# Fitting antibody loops to a helical face of a SWIB/MDM2 domain

A protein surface that mixes exposed hydrophobic groups with charged ones poses a chemical problem: a binder must cover the oily parts without stripping water from charges it cannot pair. The target here, a SWIB/MDM2 domain-containing protein from Sphingomonadales, presented such a surface to an antibody Fv.

Target sequence: MAKQVKVDKTNPDAVHQQIEVSPELAAVVGEGPMARGEVVSKIWDYIRKHKLQAEDDGREIEPDETLAKVVGDKRLSMFQMTAKVNAHIRSPGQEGGGKR

Starting Fv: VH: QVQLVQSGAEVKKPGSSVKVSCKASGYSSSADLIHWVRQAPGQGLEWMGVINVSHGVADYNQRFKGRVTITADESTSTAYMELSSLRSEDTAVYYCARYDFEILTIAYWGQGTLVTVSS VL: DIVMTQTPLSLSVTPGQPASISCRSSRSLLDDNGTNILHWYLQKPGQSPQLLIYKASNRFIGVPDRFSGSGSGTDFTLKISRVEAEDVGVYYCSQNLDGRFTFGQGTKLEIK

Here is the predicted structure of the unmutated complex.
């Protein structure tokens, strides 16, 4: 049987695990620590603030120079960004996480 | 715990529209992504689209050609999927599902809403 | 779209025996980190799908250790070391490499 890792969802502090962000991601979302959902929210805030949505399709993003260091410089959808952003997040206790 | 509760079953006539609701409860982040997936009787799973609840931005499977509209009300943690110009082949169970950014996929599913389209 | 092909589409297993399900994608599912964006779901009769395996080989919380996933790139396998009656249902592999989901056709597992 799989070992069940018990996460107590009735205790918000126990499930609000803070994560660290790379320097490149911090230029977009600010310095950590922060929750993973907070990272995503702040990226979207950055996109809207800097008007990075494509004019012909608001679901597509045209990264500026700063965001491109996280997601690449090619036009991409908001959904393609999630995996690329994850490369810039480090969980507590994660050591030797190289750049990727 | 995370729960997604959907609105009840519906019977619709061809050419009409249906709007299914999905209320998220339990621990939730400000960047919730709610996906919609349908399953026709005896068939597999078909992705319909996704919404970022806090920013209201949605994306769709182009197979539906603008017949689907996904919206959200952040204040009630509720997402909505509306499918217009219904056809008999739209008879299916419609699921909402919540994405998990650590797992990088859908981790939690609603109970499903049966929509039956018949004359 | 990335096409997901499962084999077999139906599987009948004597309780206690192993089962193996193959999933092949039309393109590599490795992301920029070398993470396989490939997942396995089980839909038991009359229920919503439930996550079993994420990122090719990680068991979701509460999933018994008789379930294991392996593979990389385009070829993936779900194994059940000893099938139990509660394992009956339809197994789906799924990808969302570009944020848009596609699913395999499903593999129906039955008890012989």
């Amino acid at each position: 049987m799989a070992k069940q890792v018990k996460v107590d969802k009735t205790n918000p502090d126990a499930v609000h695990q803070q994560i660290e962000v790379s320097p490149e991601l911090a230029a977009v979302v600010g310095e950590g620590p922060m929750a993973r959902g907070e990272v995503v929210s702040k990226i979207w805030d950055y996109i809207r603030k800097h008007k990075l949505q494509a004019e012909d399709d608001g679901r597509e993003i045209e990264p500026d120079e700063t965001l491109a260091k996280v997601v690449g410089d090619k036009r991409l959808s908001m959904f393609q960004m999630t995996a690329k952003v994850n490369a810039h997040i480090r969980s507590p206790g994660q050591e030797g996480g190289g750049k990727r | 715990q995370v729960q997604l509760v959907q609105s009840g079953a519906e019977v619709k006539k061809p050419g009409s529209s249906v709007k299914v609701s999905c209320k998220a409860s339990g621990y939730s982040s400000s960047a919730d992504l709610i996906h919609w997936v349908r399953q026709a009787p005896g068939q597999g799973l078909e992705w319909m689209g996704v919404i970022n609840v806090s920013h209201g931005v949605a994306d769709y499977n182009q197979r539906f050609k603008g017949r689907v509209t996904i919206t959200a009300d952040e204040s009630t943690s509720t997402a909505y999927m509306e499918l217009s110009s219904l056809r008999s082949e739209d008879t299916a169970v419609y699921y909402c599902a919540r994405y998990d950014f650590e797992i990088l996929t859908i981790a939690y599913w609603g109970q499903g809403t049966l929509v039956t389209v018949s004359s | 779209d990335i096409v997901m092909t499962q084999t077999p589409l139906s599987l009948s297993v004597t309780p206690g025996q192993p089962a193996s399900i193959s999933c092949r994608s039309s393109r590599s599912l490795l992301d920029d980190n070398g993470t396989n964006i490939l997942h396995w779901y089980l839909q038991k009769p009359g229920q919503s799908p439930q996550l079993l395996i994420y990122k090719a080989s990680n068991r979701f919380i509460g999933v018994p250790d008789r379930f294991s996933g392996s593979g990389s790139g385009t070829d993936f396998t779900l194994k059940i070391s000893r099938v139990e009656a509660e394992d009956v249902g339809v197994y789906y592999c799924s990808q969302n490499l570009d944020g848009r989901f596609t699913f395999g056709q499903g593999t129906k597992l039955e008890i012989k």

Nothing was measured in a laboratory: every structure and every effect described here came from computational prediction. Residues are numbered sequentially along each chain, not by an antibody scheme.

In the starting model, heavy-chain CDR-H2 lay against target W44, M78 and F79, with a salt bridge to target R59 alongside. CDR-H1 reached target V15, G37 and V40, while CDR-H3 met R36, V40, T82 and N86. The light chain covered target Q80, A83, K84 and A87. Each variant was built on, and compared with, the best design so far, called the baseline.

## CDR-H3 between target R36 and N86

Heavy-chain E102L and L104Q, made together in CDR-H3, lowered predicted affinity. In the baseline, E102 had rested against target R36, and L104 against target N86. The pair removed a negative charge beside an arginine and made a hydrophobic contact polar. Either could have been costly, but the variant could not be placed reliably on the target, so its contacts offered no test. The starting design remained the baseline.

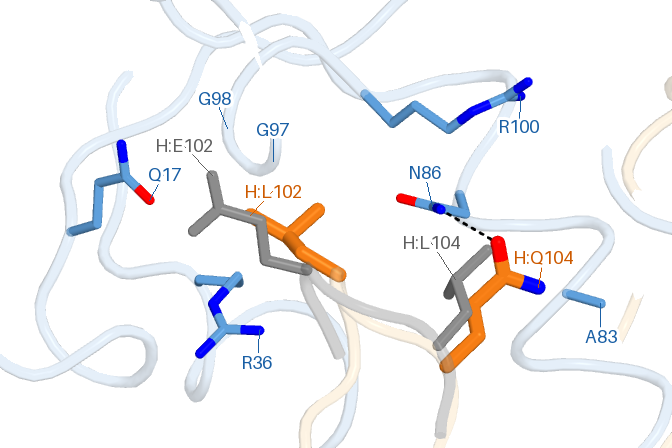
Heavy-chain E102L and L104Q are shown with target residues including R36, A83 and N86, with old side chains gray, new ones orange and target residues blue. The close-ups each come from a single predicted structure, whose polar contacts are dashed; the description keeps to bonds found in a majority of the models.

Heavy-chain F101G with light-chain R59T gave a far poorer predicted binder. The F101 ring had covered target V40 and T82, whereas light-chain R59, in CDR-L2, had no consistent contact. Again, no dependable pose emerged. Glycine removes the side chain and loosens the backbone, which made F101G the likelier cause, although it was not tested alone.

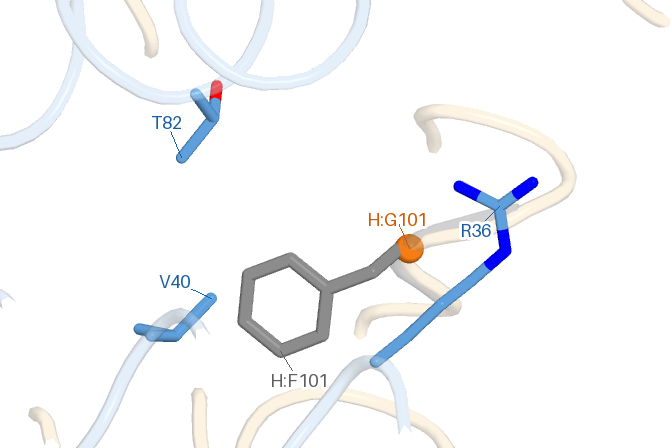
Heavy-chain F101G is shown with target R36, V40 and T82, with the variant laid onto the earlier design's pose.

## The heavy-chain loops around target V40 and W44

The combination of heavy-chain S29D and N52F was predicted to be advantageous and became the baseline. In CDR-H1, position 29 merely traded a glancing contact with target G37 for one with V15. In CDR-H2, N52 had only grazed target V40 and M78, but F52 settled against both and against W44. Heavy-chain F101 also gained contact with target R36. An aromatic ring filling out this hydrophobic patch was a plausible explanation, though the two mutations' contributions could not be separated.

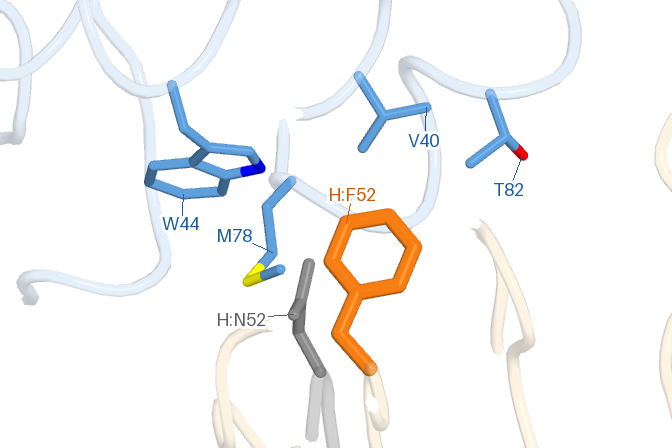
Heavy-chain N52F is shown with target V40, W44, M78 and T82.

With heavy-chain F101L, predicted affinity was higher, and the mutation was carried forward. In the baseline, F101 had contacted target R36, T82, V85, N86 and I89, with a backbone hydrogen bond to N86. The leucine sat against R36, V40 and T82 in a shifted pose. Heavy-chain Y27 gained packing against target P12 and H16, as did heavy-chain Y99 against T82. A smaller side chain that was still hydrophobic may have let the other loops seat better, while supplying the bulk that glycine lacked.

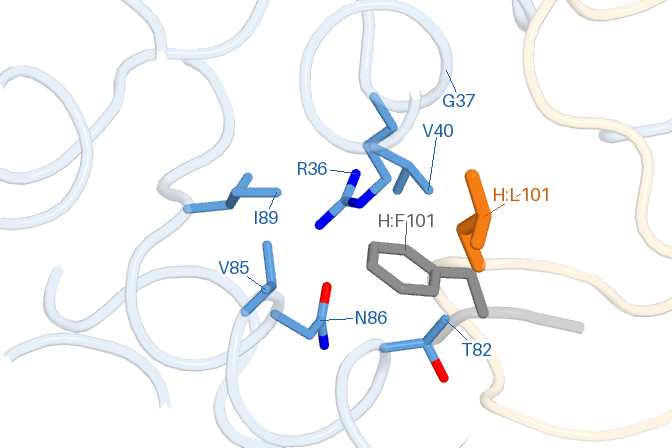
Heavy-chain F101L is shown with target residues including R36, V40, T82, V85, N86 and I89.

Heavy-chain H55R, in CDR-H2, was a poorer predicted binder and was dropped. The histidine had lain against target S41 and W44 and hydrogen-bonded to D45. Arginine kept the W44 contact, hydrogen-bonded to S41 and formed a salt bridge with D45. Elsewhere, however, heavy-chain Y27 lost target P12 and H16, and heavy-chain A31 lost G37. Exposed polar bonds compete with water, and these may have been worth less than the CDR-H1 packing that was lost.

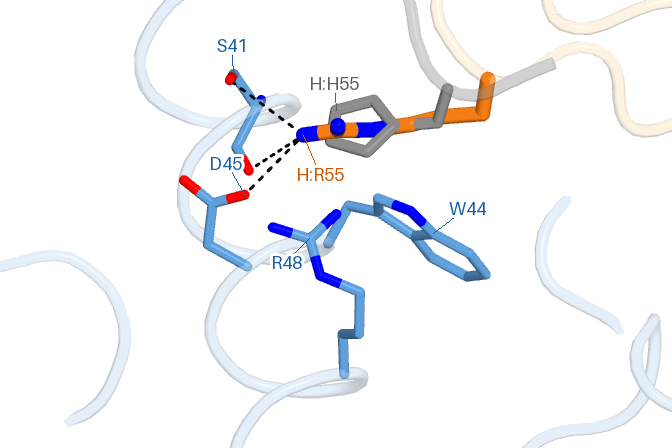
Heavy-chain H55R is shown with target S41, W44, D45 and R48.

## The flanks near target V15 and N86

Pairing heavy-chain Y27F with L104I was predicted to be damaging. Y27, in CDR-H1, had leaned on target P12, V15 and H16, while F27 only brushed D13. L104 had spanned target A83 and N86, while I104 kept only N86. Heavy-chain D29 also lost target V15. Removing a hydroxyl and moving a branch point are conservative changes, yet both sites gave up packing, so neither could be singled out. Neither was kept.

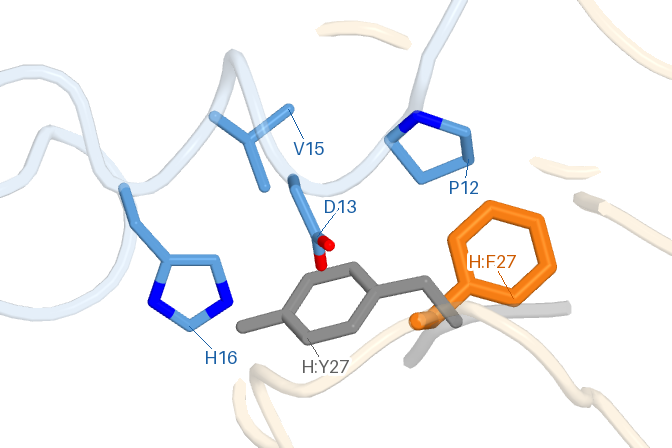
Heavy-chain Y27F is shown with target P12, D13, V15 and H16.

Heavy-chain L104N, on its own, lowered predicted affinity. Leucine's packing against target A83 and N86 gave way to faint contacts with T82, A83 and N86, and heavy-chain Y99 lost its packing against T82. Asparagine resembles leucine in shape but is polar, which suggested that this position needed a nonpolar surface even beside a target asparagine. Leucine stayed.

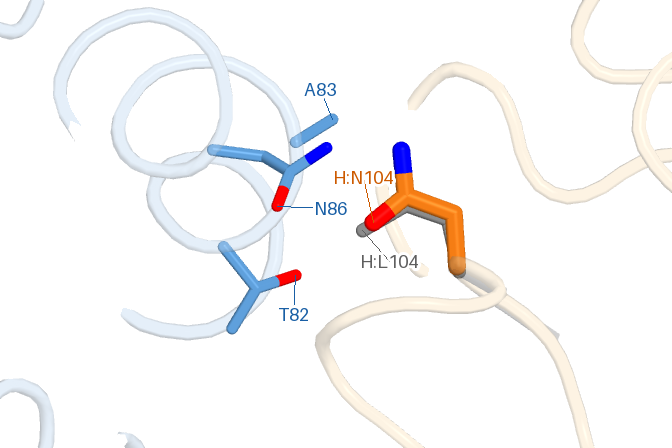
Heavy-chain L104N is shown with target T82, A83 and N86.

Light-chain K55L, in CDR-L2, left predicted affinity about the same and was not adopted. The lysine had only skimmed target N86, and the leucine found no lasting partner. The pose shifted, separating heavy-chain Y27 from target H16 and heavy-chain D29 from V15. The lysine apparently contributed little, and those peripheral contacts could be lost here without a clear net cost.

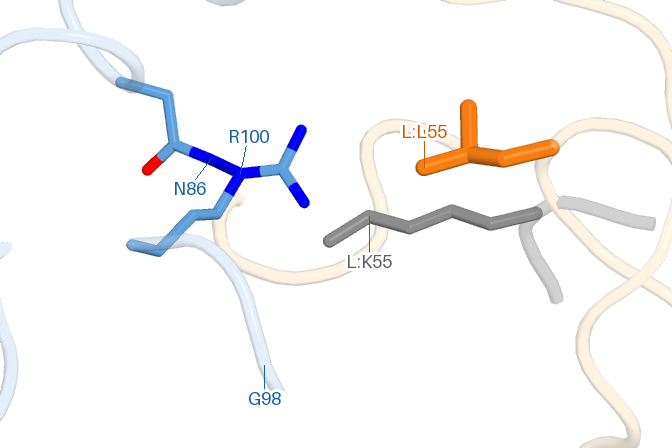
Light-chain K55L is shown with target N86, G98 and R100.

## Both chains around target F79 and A83

Predicted affinity was far lower when heavy-chain F52S was combined with H55R. F52 had covered target V40, W44, M78 and F79, but serine scarcely reached the latter two. In place of histidine's contacts with target S41, W44 and D45, R55 lay against W44 and M78, close to the like charge of R48.

In the shifted pose, heavy-chain V57 and A58 gained contacts with target R59, while CDR-H1 lost P12, H16 and G37. Because H55R alone had cost less, the larger drop pointed to the value of the F52 ring. The baseline was unchanged.

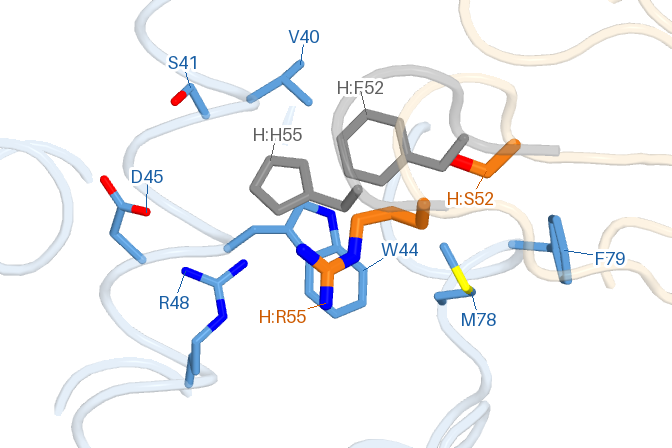
Heavy-chain F52S and H55R are shown with target residues including V40, W44, R48, M78 and F79.

Light-chain I37L, in CDR-L1, produced a better predicted binder and joined the baseline. Isoleucine had made no regular contact with the target. Leucine just reached target A83, and nearby light-chain N33 regained packing against A87. Moving the branch away from the backbone may have helped the loop settle, but such small contact changes did not fully explain the gain.

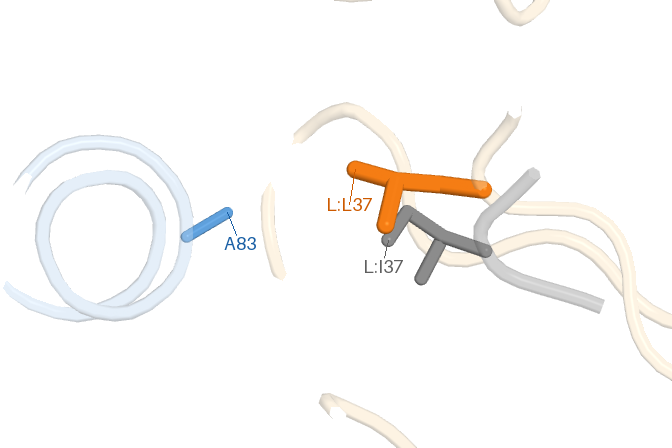
Light-chain I37L is shown with target A83.

Together, heavy-chain L33R and L104M were predicted to be severely damaging. L33, in CDR-H1, had pressed against target F79, whereas arginine hydrogen-bonded to T82. M104 retained target A83 but not N86. The pose moved, adding hydrogen bonds from heavy-chain L101 to target N86 and from light-chain N33 to target A83.

Meanwhile, heavy-chain A31 lost target G37, heavy-chain V57 lost F79, and heavy-chain Y99 lost its hydrogen bond to T82. Bringing a charge to the hydrophobic patch was a likely liability, though the methionine could also have contributed. Both mutations were discarded.

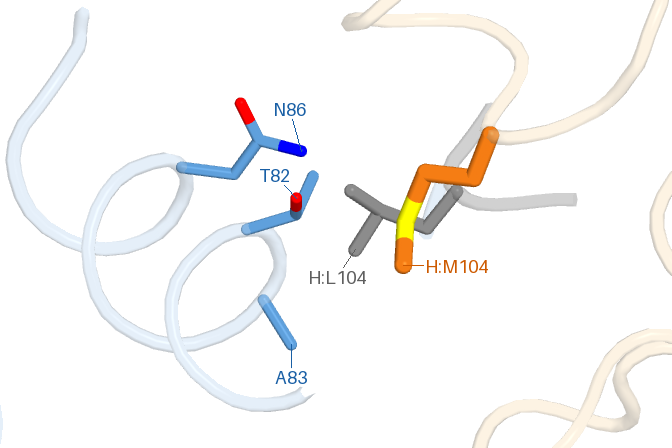
Heavy-chain L104M is shown with target T82, A83 and N86.

## CDR-H2 and the neighbouring light-chain loops

Heavy-chain D59W lowered predicted affinity sharply and was rejected. The aspartate had formed a salt bridge with target R59 while touching F79. Tryptophan contacted both but could not pair the charge. Heavy-chain F52 and V57 lost target F79, and heavy-chain Y99 lost its hydrogen bond to T82, although heavy-chain L101 gained a backbone bond to N86. The large ring probably both sacrificed an electrostatic anchor and crowded its neighbours off F79.

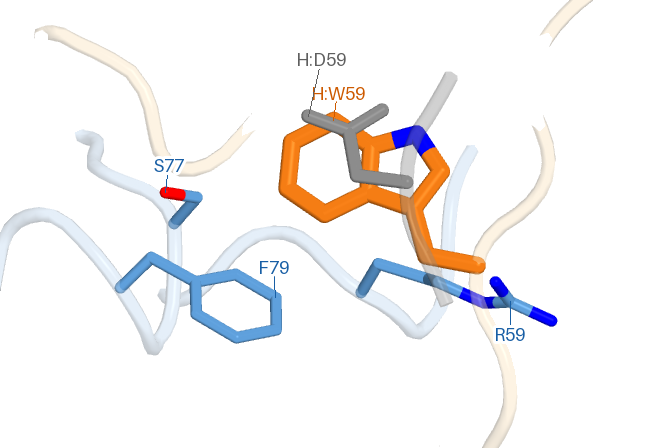
Heavy-chain D59W is shown with target R59, S77 and F79.

A variant carrying heavy-chain H55G and light-chain G99L was a much poorer predicted binder. Histidine's packing against target S41 and W44 dwindled to a slight touch on W44. In CDR-L3, G99 had grazed target F79 and Q80, and leucine made fuller contact with F79. The pose shifted, and heavy-chain D29 lost target V15. Uncovering W44, adding bulk beside F79, or both could have been responsible, and the baseline stood.

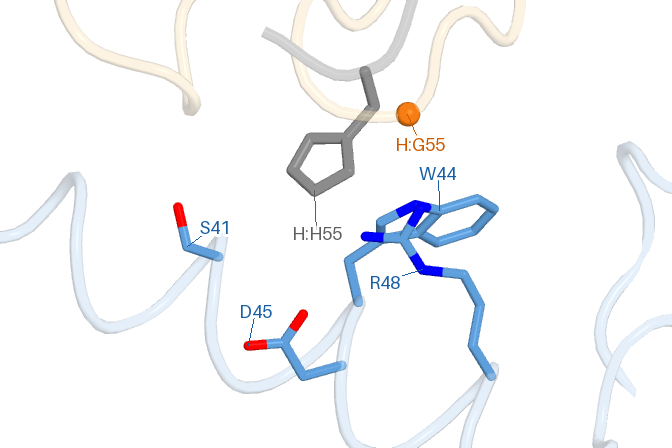
Heavy-chain H55G is shown with target S41, W44, D45 and R48.

Heavy-chain V57L was predicted to be tolerated, with no clear gain, so valine was retained. Valine had contacted target W44, M78 and F79. Leucine kept M78 and F79 and exchanged W44 for R59. Either aliphatic side chain seemed able to cover this part of the patch.

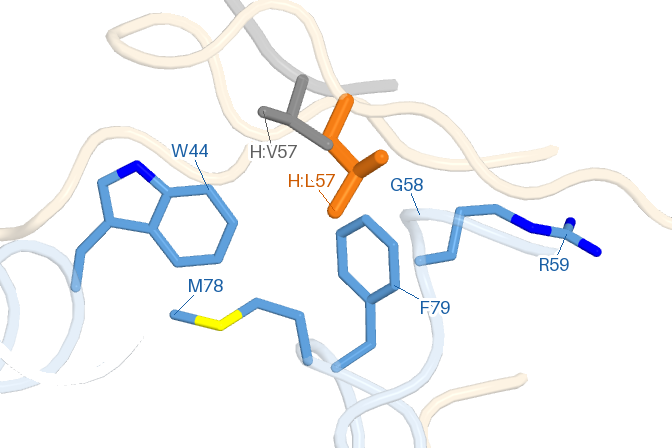
Heavy-chain V57L is shown with target W44, G58, R59, M78 and F79.

After light-chain D31I, predicted affinity was essentially unchanged, and the mutation was not carried forward. This CDR-L1 aspartate had been at the limit of contact with target A83, and isoleucine packed against it. The added contact may have been too small to matter, or offset by leaving a hydrophobic group partly exposed.

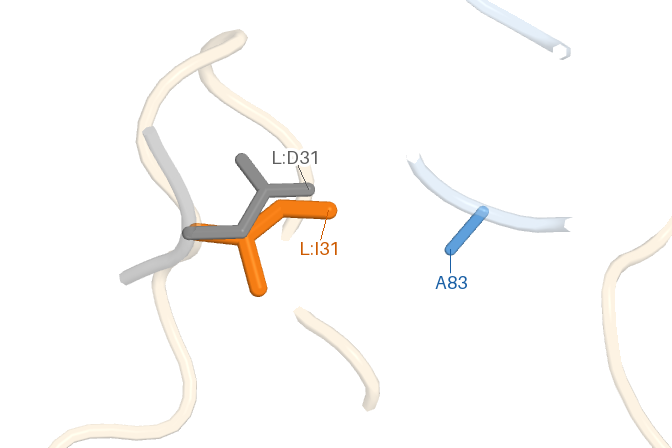
Light-chain D31I is shown with target A83.

## The interface as a whole

The best design carried heavy-chain S29D, N52F and F101L together with light-chain I37L. Its predicted affinity was far higher than that of the starting Fv, although its interface was modelled with only moderate confidence.

Final Fv: VH: QVQLVQSGAEVKKPGSSVKVSCKASGYSDSADLIHWVRQAPGQGLEWMGVIFVSHGVADYNQRFKGRVTITADESTSTAYMELSSLRSEDTAVYYCARYDLEILTIAYWGQGTLVTVSS VL: DIVMTQTPLSLSVTPGQPASISCRSSRSLLDDNGTNLLHWYLQKPGQSPQLLIYKASNRFIGVPDRFSGSGSGTDFTLKISRVEAEDVGVYYCSQNLDGRFTFGQGTKLEIK

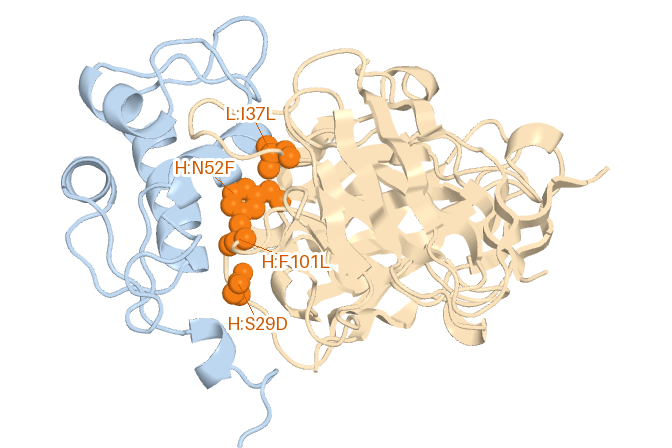
The final complex is shown with the target pale blue, the binder pale orange and the side chains that differ from the start as orange spheres.

The predictions favored a hydrophobic centre over target V40, W44, M78 and F79. In the heavy chain, this meant an aromatic ring at 52, supported by L33, V50 and either valine or leucine at 57, with histidine at 55 beside target W44. In CDR-H3, they favored leucine over phenylalanine at 101, and leucine at 104 against target A83 and N86. In the light chain they preferred leucine at 37, while positions 31 and 55 were indifferent to the mutations tried.

Around that centre, the best model paired heavy-chain D59 with target R59, heavy-chain E102 with target R36, and light-chain D32 with target K84, although only the first pair was probed alone. Heavy-chain Y99 supplied a hydrogen bond to target T82.

The predictions disfavored a bulky ring at heavy-chain 59, arginine at 55 and small polar residues at 52 or 104. On the weaker evidence of paired mutations, they also argued against glycine at heavy-chain 55 or 101 and arginine at 33. Overall, they favored side chains that fitted their own patch of the target without pushing their neighbours off theirs.